# Fitting a nanobody to a lysozyme inhibitor domain

The surface this nanobody covered was a stretch of beta strands bordered by loops, with aromatic, polar and charged side chains lying among small alanines and glycines. It belonged to a C-type lysozyme inhibitor domain-containing protein from Asaia. Every structure here was a computer model, and every effect on binding was predicted from those models rather than measured.

Target sequence (possibly one domain of the protein): MIRKLTGAAIALTAMTAVASAHAETGDSLSIPLSSSTDIHRQTVSYNCKAKKGASSARLRAVLPEKIVKVSYINAGDISLAVLPVDGKTQIFTDVIAASGAKYAAAEYVWWSKGDDAMFSSEMDASAMLTCHEIKG

Starting nanobody: QVQLQESGGGLVQAGGSLRLSCAASGTNVRLGRAGWYRQAPGKERELVAGIRLSGSAYYADSVKSRFTISRDNAKNTVYLQMNSLKPEDTAVYYCAARTISRPFGFYWGQGTQVTVSS

The predicted pose of the binder on its target:
């Protein structure tokens, strides 16, 4: 029966599953964690405004034009803030602070305090953004 | 709202022991790293001991081997066992903790007085 040779057509349907796996917009970073580690992820949206001055205006251009989305990841002893900087994903690692939750990546600092945050650069002490959580 | 409350301070003779407790309260609070700080009159606040969520601890050199920090994550409580106390340990002791639940932050207790008499 020549119609039973359509088994090759079944093999072709497996190729459609591969095509759907490539619909993503970018690559991912995968980091293995030791032992059983609980992972908590929360994304918070912010409206960020530059403080007065040209330095703060230049700093504002480093972040997305409207809403700044920050993903907070807590996995065991790891605490991260993930947000776009210059249009690219940047990972900020938590550091010691006397108040709030302070995160750093290269020269940039993301510092959350309650519903507010500050974004600054260690390379320019006069530049600062104040960010306010967008609820709802 | 996250609140930290210290207890267990007081007056003790040199060579004695005290155990400080710090209880966190609030809706669905989870603590990450936590620690004890102290401030003597006229001095800056200094780290005494810290502990990570994993239970890994670290100490200021001045208290190493005499003090032990521990935690009970089910109770959201951090402890400082202080042995072989010296007059130099006299200070207000503050609990501080980093939350890993919202609101994210680093929070301080009101402080508890420890006085070590010679």
């Amino acid at each position: 029966m020549i119609r039973k040779l359509t088994g090759a057509a079944i093999a072709l349907t497996a190729m459609t599953a591969v095509a759907s796996a490539h619909a993503e917009t970018g690559d991912s970073l995968s980091i293995p964690l030791s032992s059983s580690t609980d992972i908590h992820r929360q994304t918070v949206s912010y409206n960020c405004k530059a403080k007065k001055g040209a330095s703060s205006a230049r700093l504002r251009a480093v972040l997305p034009e409207k809403i700044v989305k920050v993903s907070y990841i807590n996995a065991g002893d790891i605490s991260l803030a993930v947000l776009p900087v210059d249009g690219k994903t940047q990972i900020f690692t938590d550091v010691i602070a006397a108040s709030g939750a302070k995160y750093a990546a290269a020269e940039y600092v993301w510092w959350s305090k309650g519903d507010d945050a500050m974004f600054s650069s260690e390379m320019d002490a006069s530049a600062m953004l104040t960010c306010h959580e967008i609820k709802g | 709202q996250v609140q930290l409350q210290e207890s267990g301070g007081g007056l003790v003779q040199a060579g004695g022991s005290l155990r400080l407790s710090c209880a966190a309260s609030g809706t669905n609070v989870r603590l990450g790293r936590a620690g004890w700080y102290r401030q003597a009159p006229g001095k800056e606040r200094e780290l005494v001991a810290g502990i990570r969520l994993s239970g890994s601890a670290y100490y200021a050199d001045s208290v190493k081997s005499r003090f032990t920090i521990s935690r009970d994550n089910a109770k959201n409580t951090v402890y400082l066992q202080m042995n072989s106390l010296k007059p130099e340990d006299t200070a207000v002791y503050y609990c501080a903790a980093r939350t890993i639940s919202r609101p994210f932050g680093f929070y301080w207790g009101q402080g508890t007085q420890v006085t070590v008499s010679s």

Residues are numbered sequentially along each chain, not by an antibody scheme. Each round mutated the template, the best nanobody so far, and was compared with it. The starting design had no reliable pose on the target.

## Round 1: Arg30 to Lys and Arg33 to Leu

These CDR1 mutations underperformed in silico. Lysine kept the positive charge at one position, while leucine removed it at the other. Neither version docked convincingly, so contacts could not explain the difference, and the template stayed.

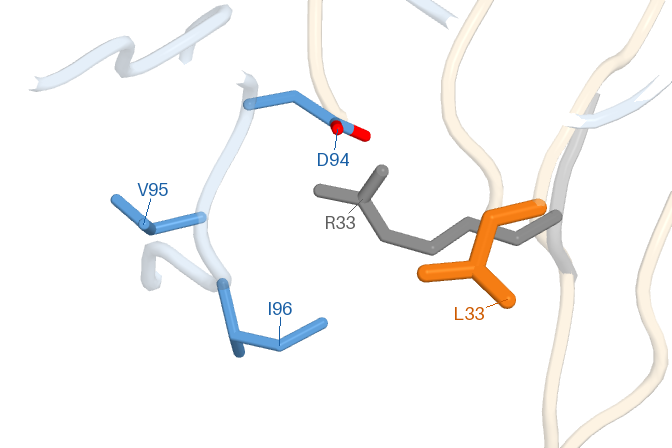
Arg33 to Leu near target Asp94, Val95 and Ile96, with the old side chain gray, the new one orange and target residues blue. Here and below, any dashes link polar atoms that lie close in one sampled model; the text counts only contacts that most of the models share.

## Round 2: Arg98 to Lys and Arg102 to Lys

This CDR3 pair was predicted to impair binding. Lysine retains arginine's charge but offers fewer hydrogen-bonding options. With the pose still unsettled, no particular contact could be blamed, and both arginines remained.

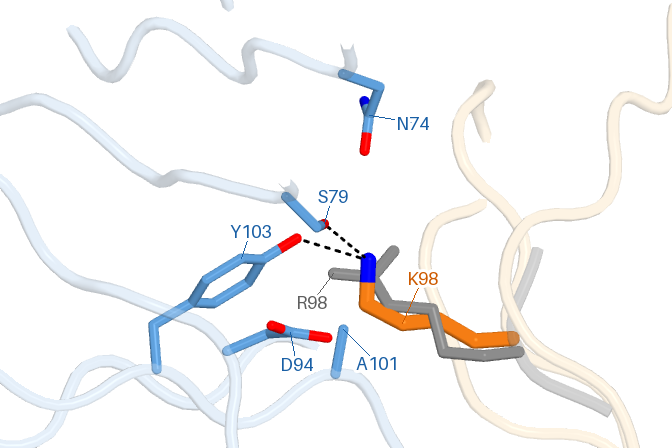
Arg98 to Lys, with target Asn74, Asp94, Ala101 and Tyr103.

## Round 3: Phe104 to Tyr and Phe106 to Gln

Predicted affinity rose with these CDR3 mutations, which formed the new template. A well-defined pose appeared. Tyr104 rested against the target's Gln42, Val44 and Tyr72, hydrogen-bonded to Gln42, and used its backbone to bond to Ser112. Gln106 lay against target Gly100 and hydrogen-bonded to its backbone.

Both mutations added polar groups that phenylalanine lacks, which may have helped fix the loop's position. Their separate contributions were unknown.

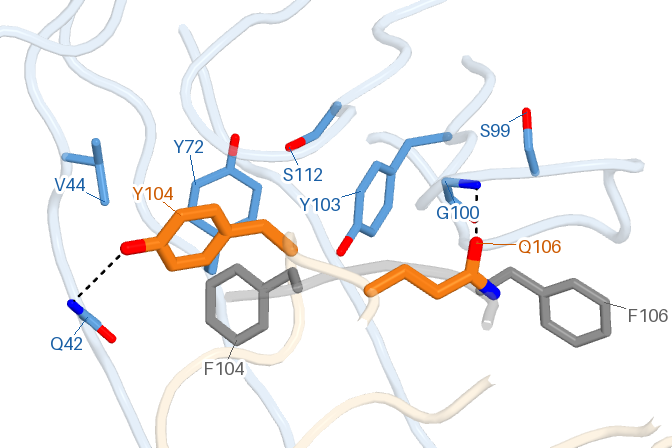
Phe104 to Tyr and Phe106 to Gln, with target Gln42, Val44, Tyr72, Gly100 and Ser112.

## Round 4: Tyr104 to Asp

This single mutation brought a large predicted loss and was discarded. Tyrosine had spanned the target's Gln42, Val44 and Tyr72, whereas aspartate left no dependable pose. A short, charged side chain was probably a poor substitute for a broad ring on this partly hydrophobic patch.

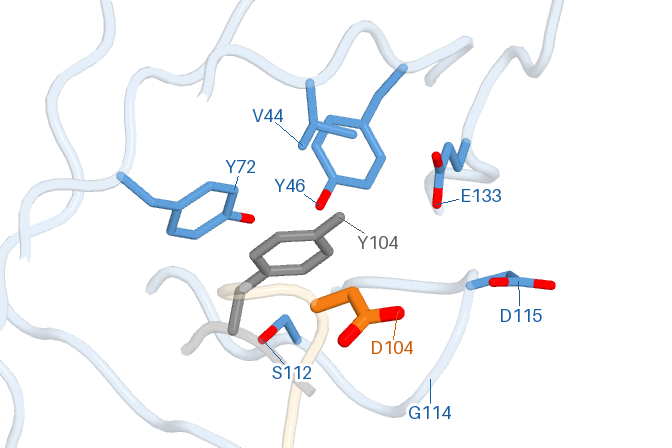
Tyr104 to Asp, with target Val44, Tyr46, Tyr72 and Ser112.

## Round 5: Ser56 to Leu and Ile100 to Phe

The pair was predicted to be severely damaging, so the template stood. Ser56 in CDR2 had only grazed target Asp77, while Ile100 in CDR3 had bonded to target His40 through its backbone. With the larger side chains, the model could not place the nanobody reliably. Crowding at either site was a possible cause.

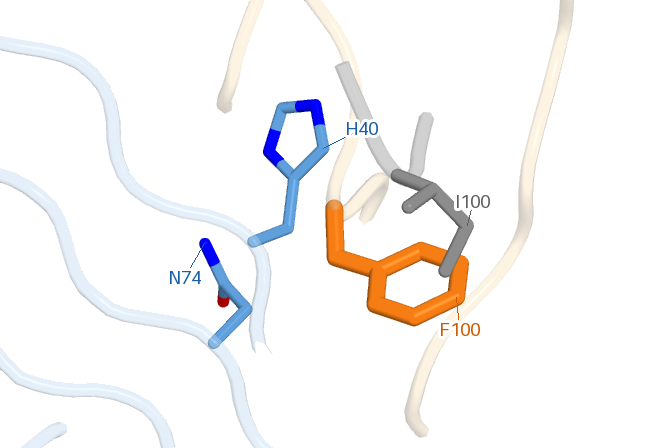
Ile100 to Phe, with target His40 and Asn74.

## Round 6: Ser56 to Arg and Arg98 to Lys

This variant underperformed by a wide margin in silico and was dropped. Arg98 had formed a salt bridge with target Asp94 and leaned on Ala101; the mutant had no clear pose. Lysine may have reproduced that geometry poorly, though the long arginine replacing Ser56, near target Asp77, could also have been responsible.

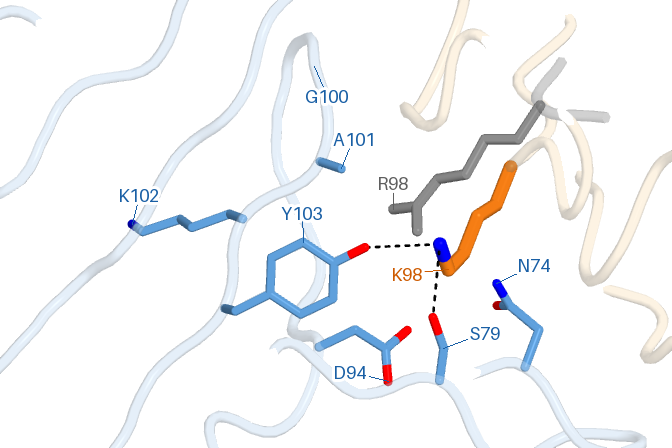
Arg98 to Lys, with target Ser79, Asp94, Ala101 and Tyr103.

## Round 7: Ser56 to Asn and Tyr104 to Gly

Predicted affinity fell, and neither mutation was kept. The pose again became uncertain. Ser56 had made little contact, whereas glycine removed the whole ring that had covered the target's Gln42, Val44 and Tyr72, making position 104 the likelier cause.

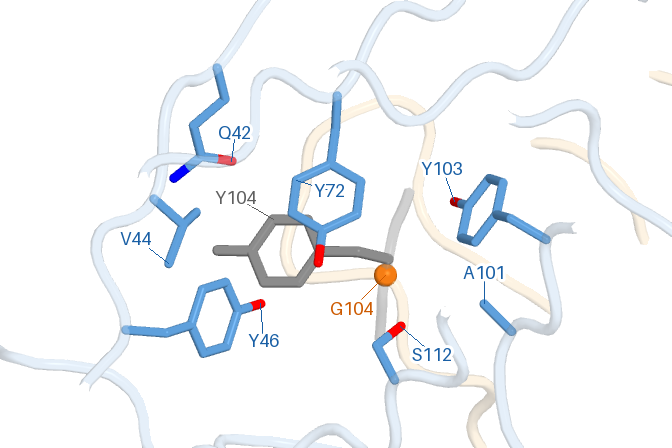
Tyr104 to Gly, with target Gln42, Val44, Tyr72 and Ser112.

## Round 8: Arg52 to Leu and Ser101 to Tyr

These mutations were predicted to improve binding and were carried forward. In CDR2, Leu52 sat against target Asp77 as arginine had. In CDR3, Ser101 had merely brushed the target's His40 and Gln42, but tyrosine settled against His40, plausibly because its ring offered more surface.

Elsewhere, the nanobody's Arg30 gained a salt bridge with target Asp38, and its Ile100 backbone bonded to Asn74. Arg33 lost a hydrogen bond to the target's Val95 backbone, while Arg102 gave up both its salt bridge with Glu133 and its proximity to the like-charged Lys135. The gain could not be assigned to one change.

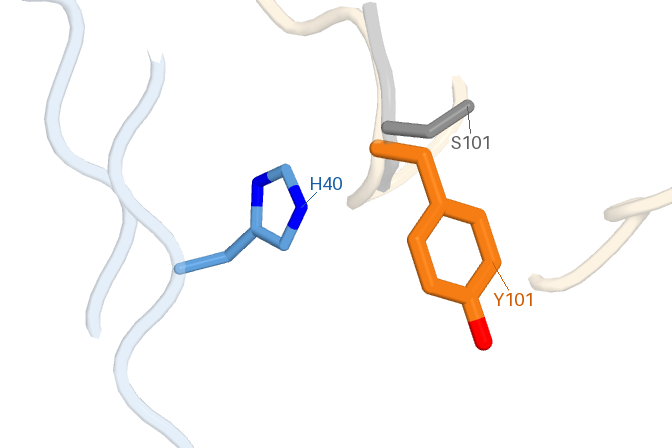
Ser101 to Tyr, with target His40.

## Round 9: Ile100 to Asp and Tyr104 to Met

A steep predicted loss followed, leaving the template unchanged. Ile100's backbone had bonded to the target's His40 and Asn74, which aspartate hardly reached. Methionine still covered target Gln42, Val44 and Tyr72, but lost the hydrogen bonds to Gln42 and Ser112.

The nanobody also lost Arg102's salt bridge with target Asp115 and Gln106's bond to Gly100. New contacts from its Arg98 and Pro103 apparently could not make up for this weakened polar network.

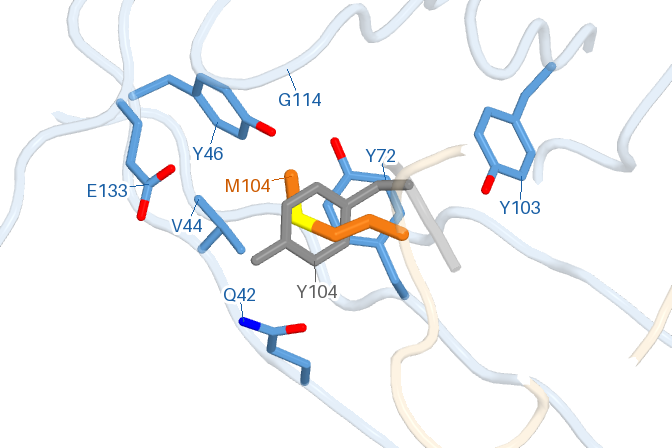
Tyr104 to Met, with target Gln42, Val44, Tyr46 and Tyr72.

## Round 10: Gly105 to Tyr

This CDR3 mutation strongly outperformed the template in silico and replaced it. Glycine had made no lasting contact, whereas tyrosine lay against target Gly114, whose lack of a side chain lets a ring approach the backbone closely.

The nanobody's Arg33 also gained a hydrogen bond to the target's Asp77 backbone, Ile100 nestled against His40, and Pro103 met Tyr72. Replacing a flexible glycine may have steadied the loop as well as adding surface.

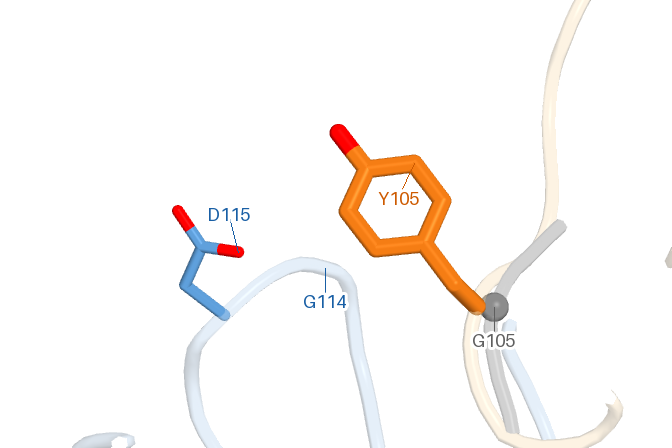
Gly105 to Tyr, with target Gly114 and Asp115.

## Round 11: Ser54 to Asn and Pro103 to Ile

Together these were predicted to impair binding sharply, and both were rejected. Asn54 in CDR2 kept serine's hydrogen bonds to target Asp77 and added packing. Ile103 kept proline's contacts with target Tyr72 and Asn74 and reached Ile73, but lost the backbone bond to the target's Tyr103.

Although framework Tyr37 gained a bond to the target's Ala97 backbone, Ile100 lost its bond to Asn74. Proline's rigidity may have been keeping the CDR3 backbone aligned.

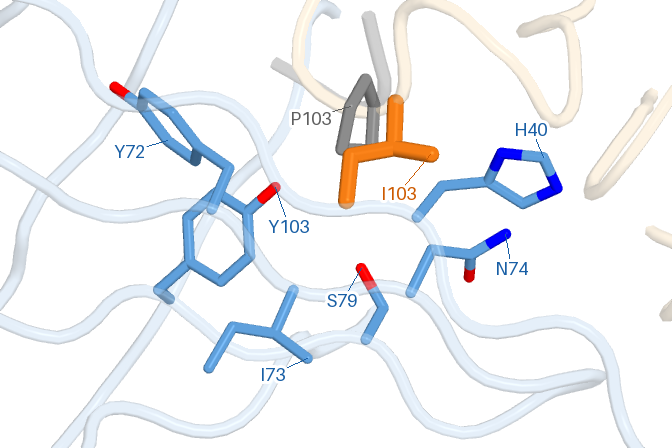
Pro103 to Ile, with target Tyr72, Ile73, Asn74 and Tyr103.

## Round 12: Tyr58 to Trp and Tyr104 to Glu

The variant underperformed in silico and was set aside. Trp58 in CDR2 touched target Ile96 just as tyrosine had. Glu104 contacted target Tyr72 and Ser112, keeping the backbone bond, but no longer covered Gln42 or Val44, a plausible cost of trading a ring for a charge. Meanwhile, Arg102 regained its salt bridge with target Glu133, and Arg33 lost its bond to Asp77.

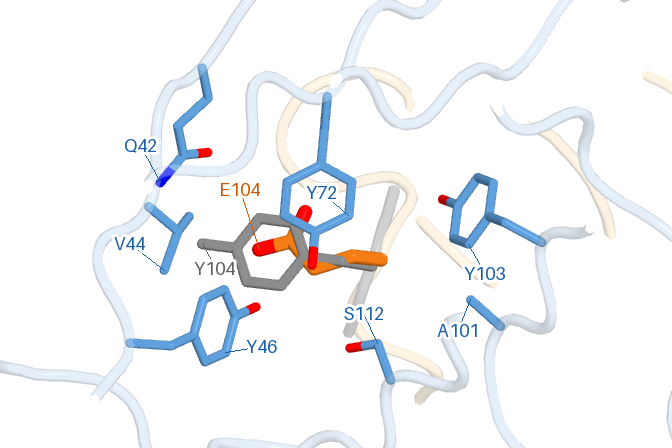
Tyr104 to Glu, with target Gln42, Val44, Tyr72 and Ser112.

## Round 13: Ser54 to Phe and Tyr104 to Phe

This combination gave a predicted loss and was not retained. Phe54 rested on the target's Gly76 and Asp77 and kept its backbone bond, but lacked serine's side-chain hydrogen bond to Asp77. Phe104 preserved tyrosine's packing and its backbone bond to target Ser112. The contacts pointed toward Ser54's missing hydroxyl, without clearing position 104.

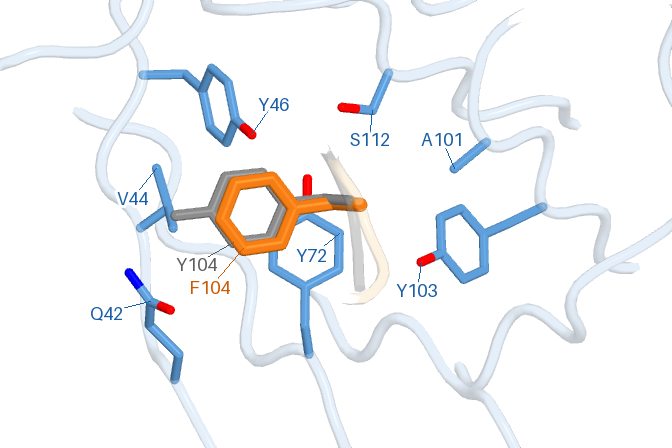
Tyr104 to Phe, with target Gln42, Val44, Tyr72 and Ser112.

## Round 14: Asn28 to Ile and Gly32 to Phe

These CDR1 mutations were predicted to be advantageous and entered the template. Position 28 made no persistent contact either way. Gly32 had made none either, but phenylalanine reached the target's Asn74 and Ser79, while the nanobody's Pro103 slipped away from Tyr72. The added ring was the more visible explanation, though it was never tested alone.

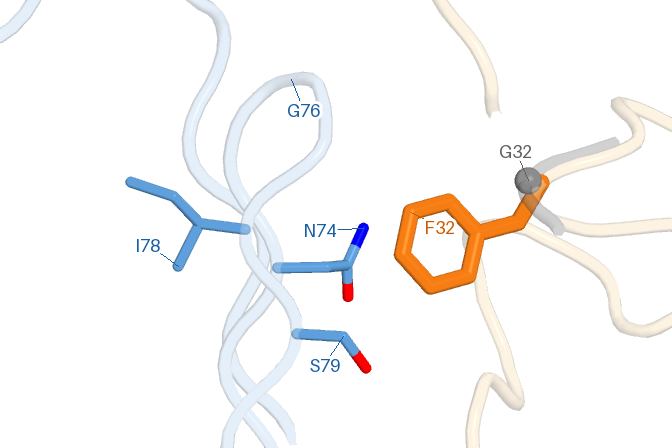
Gly32 to Phe, with target Asn74, Gly76, Ile78 and Ser79.

## Round 15: Leu52 to Phe and Tyr104 to Gly

Predicted affinity fell heavily, and the template was kept. Phe52 contacted target Asp77 as leucine had. Gly104 retained the backbone bond to target Ser112 but lost the packing on Gln42, Val44 and Tyr72 and the hydrogen bond to Gln42.

The nanobody's Arg33 also lost its bond to target Asp77 and its packing on Asp94. Arg98 bonded to target Tyr103 and Pro103 returned to Tyr72, but these probably could not offset the missing ring.

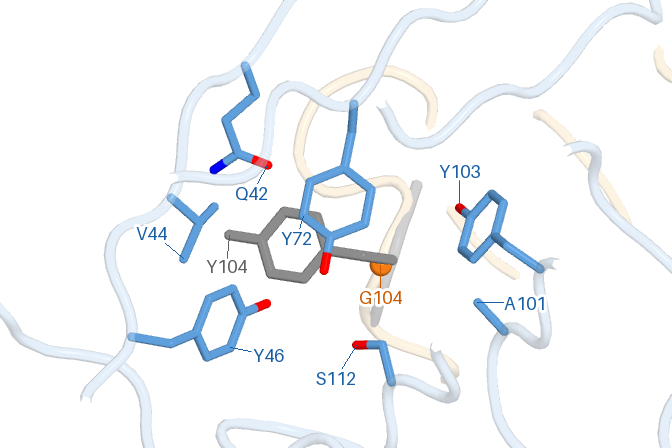
Tyr104 to Gly, with target Gln42, Val44, Tyr72 and Ser112.

## The resulting nanobody

The best design came from round 14. Carrying Ile28, Phe32, Leu52, Tyr101, Tyr104, Tyr105 and Gln106, it far outperformed the start in silico and had a confidently modelled interface.

Final nanobody: QVQLQESGGGLVQAGGSLRLSCAASGTIVRLFRAGWYRQAPGKERELVAGILLSGSAYYADSVKSRFTISRDNAKNTVYLQMNSLKPEDTAVYYCAARTIYRPYYQYWGQGTQVTVSS

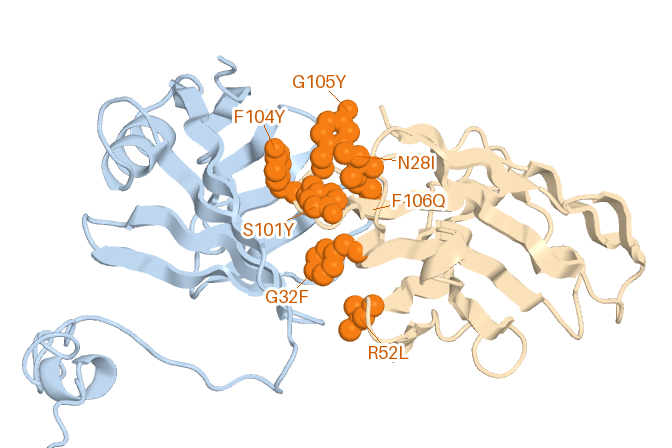
The final complex, with the target pale blue, the nanobody pale orange and side chains that differ from the start as orange spheres.

## What this target wants

The predictions favored aromatic rings on the nanobody: Tyr104 over the target's Gln42, Val44 and Tyr72, Tyr105 against Gly114, Tyr101 against His40, and Phe32 against Asn74 and Ser79. Only positions 104 and 105 were tested by single mutations.

Around those rings, the preferred model paired the nanobody's Arg33 and Arg98 with target Asp94, and Arg102 with Asp115 and Glu133, despite nearby Lys135. Small, polar Ser54 bonded to target Asp77, and Gln106 to the Gly100 backbone. Hydrophobic Leu52 and Ile100 met the target's Asp77 and His40, while rigid Pro103 made a backbone bond to its Tyr103.

The predictions argued most clearly against replacing Tyr104, especially with an acidic or tiny residue. With less certainty, since the mutations came in pairs, they favored keeping Ser54, Ser56, Arg98, Ile100 and Pro103. Added bulk fared best where a small nanobody residue had made little contact and a ring could reach the target, and poorly where it came at the cost of existing hydrogen bonds.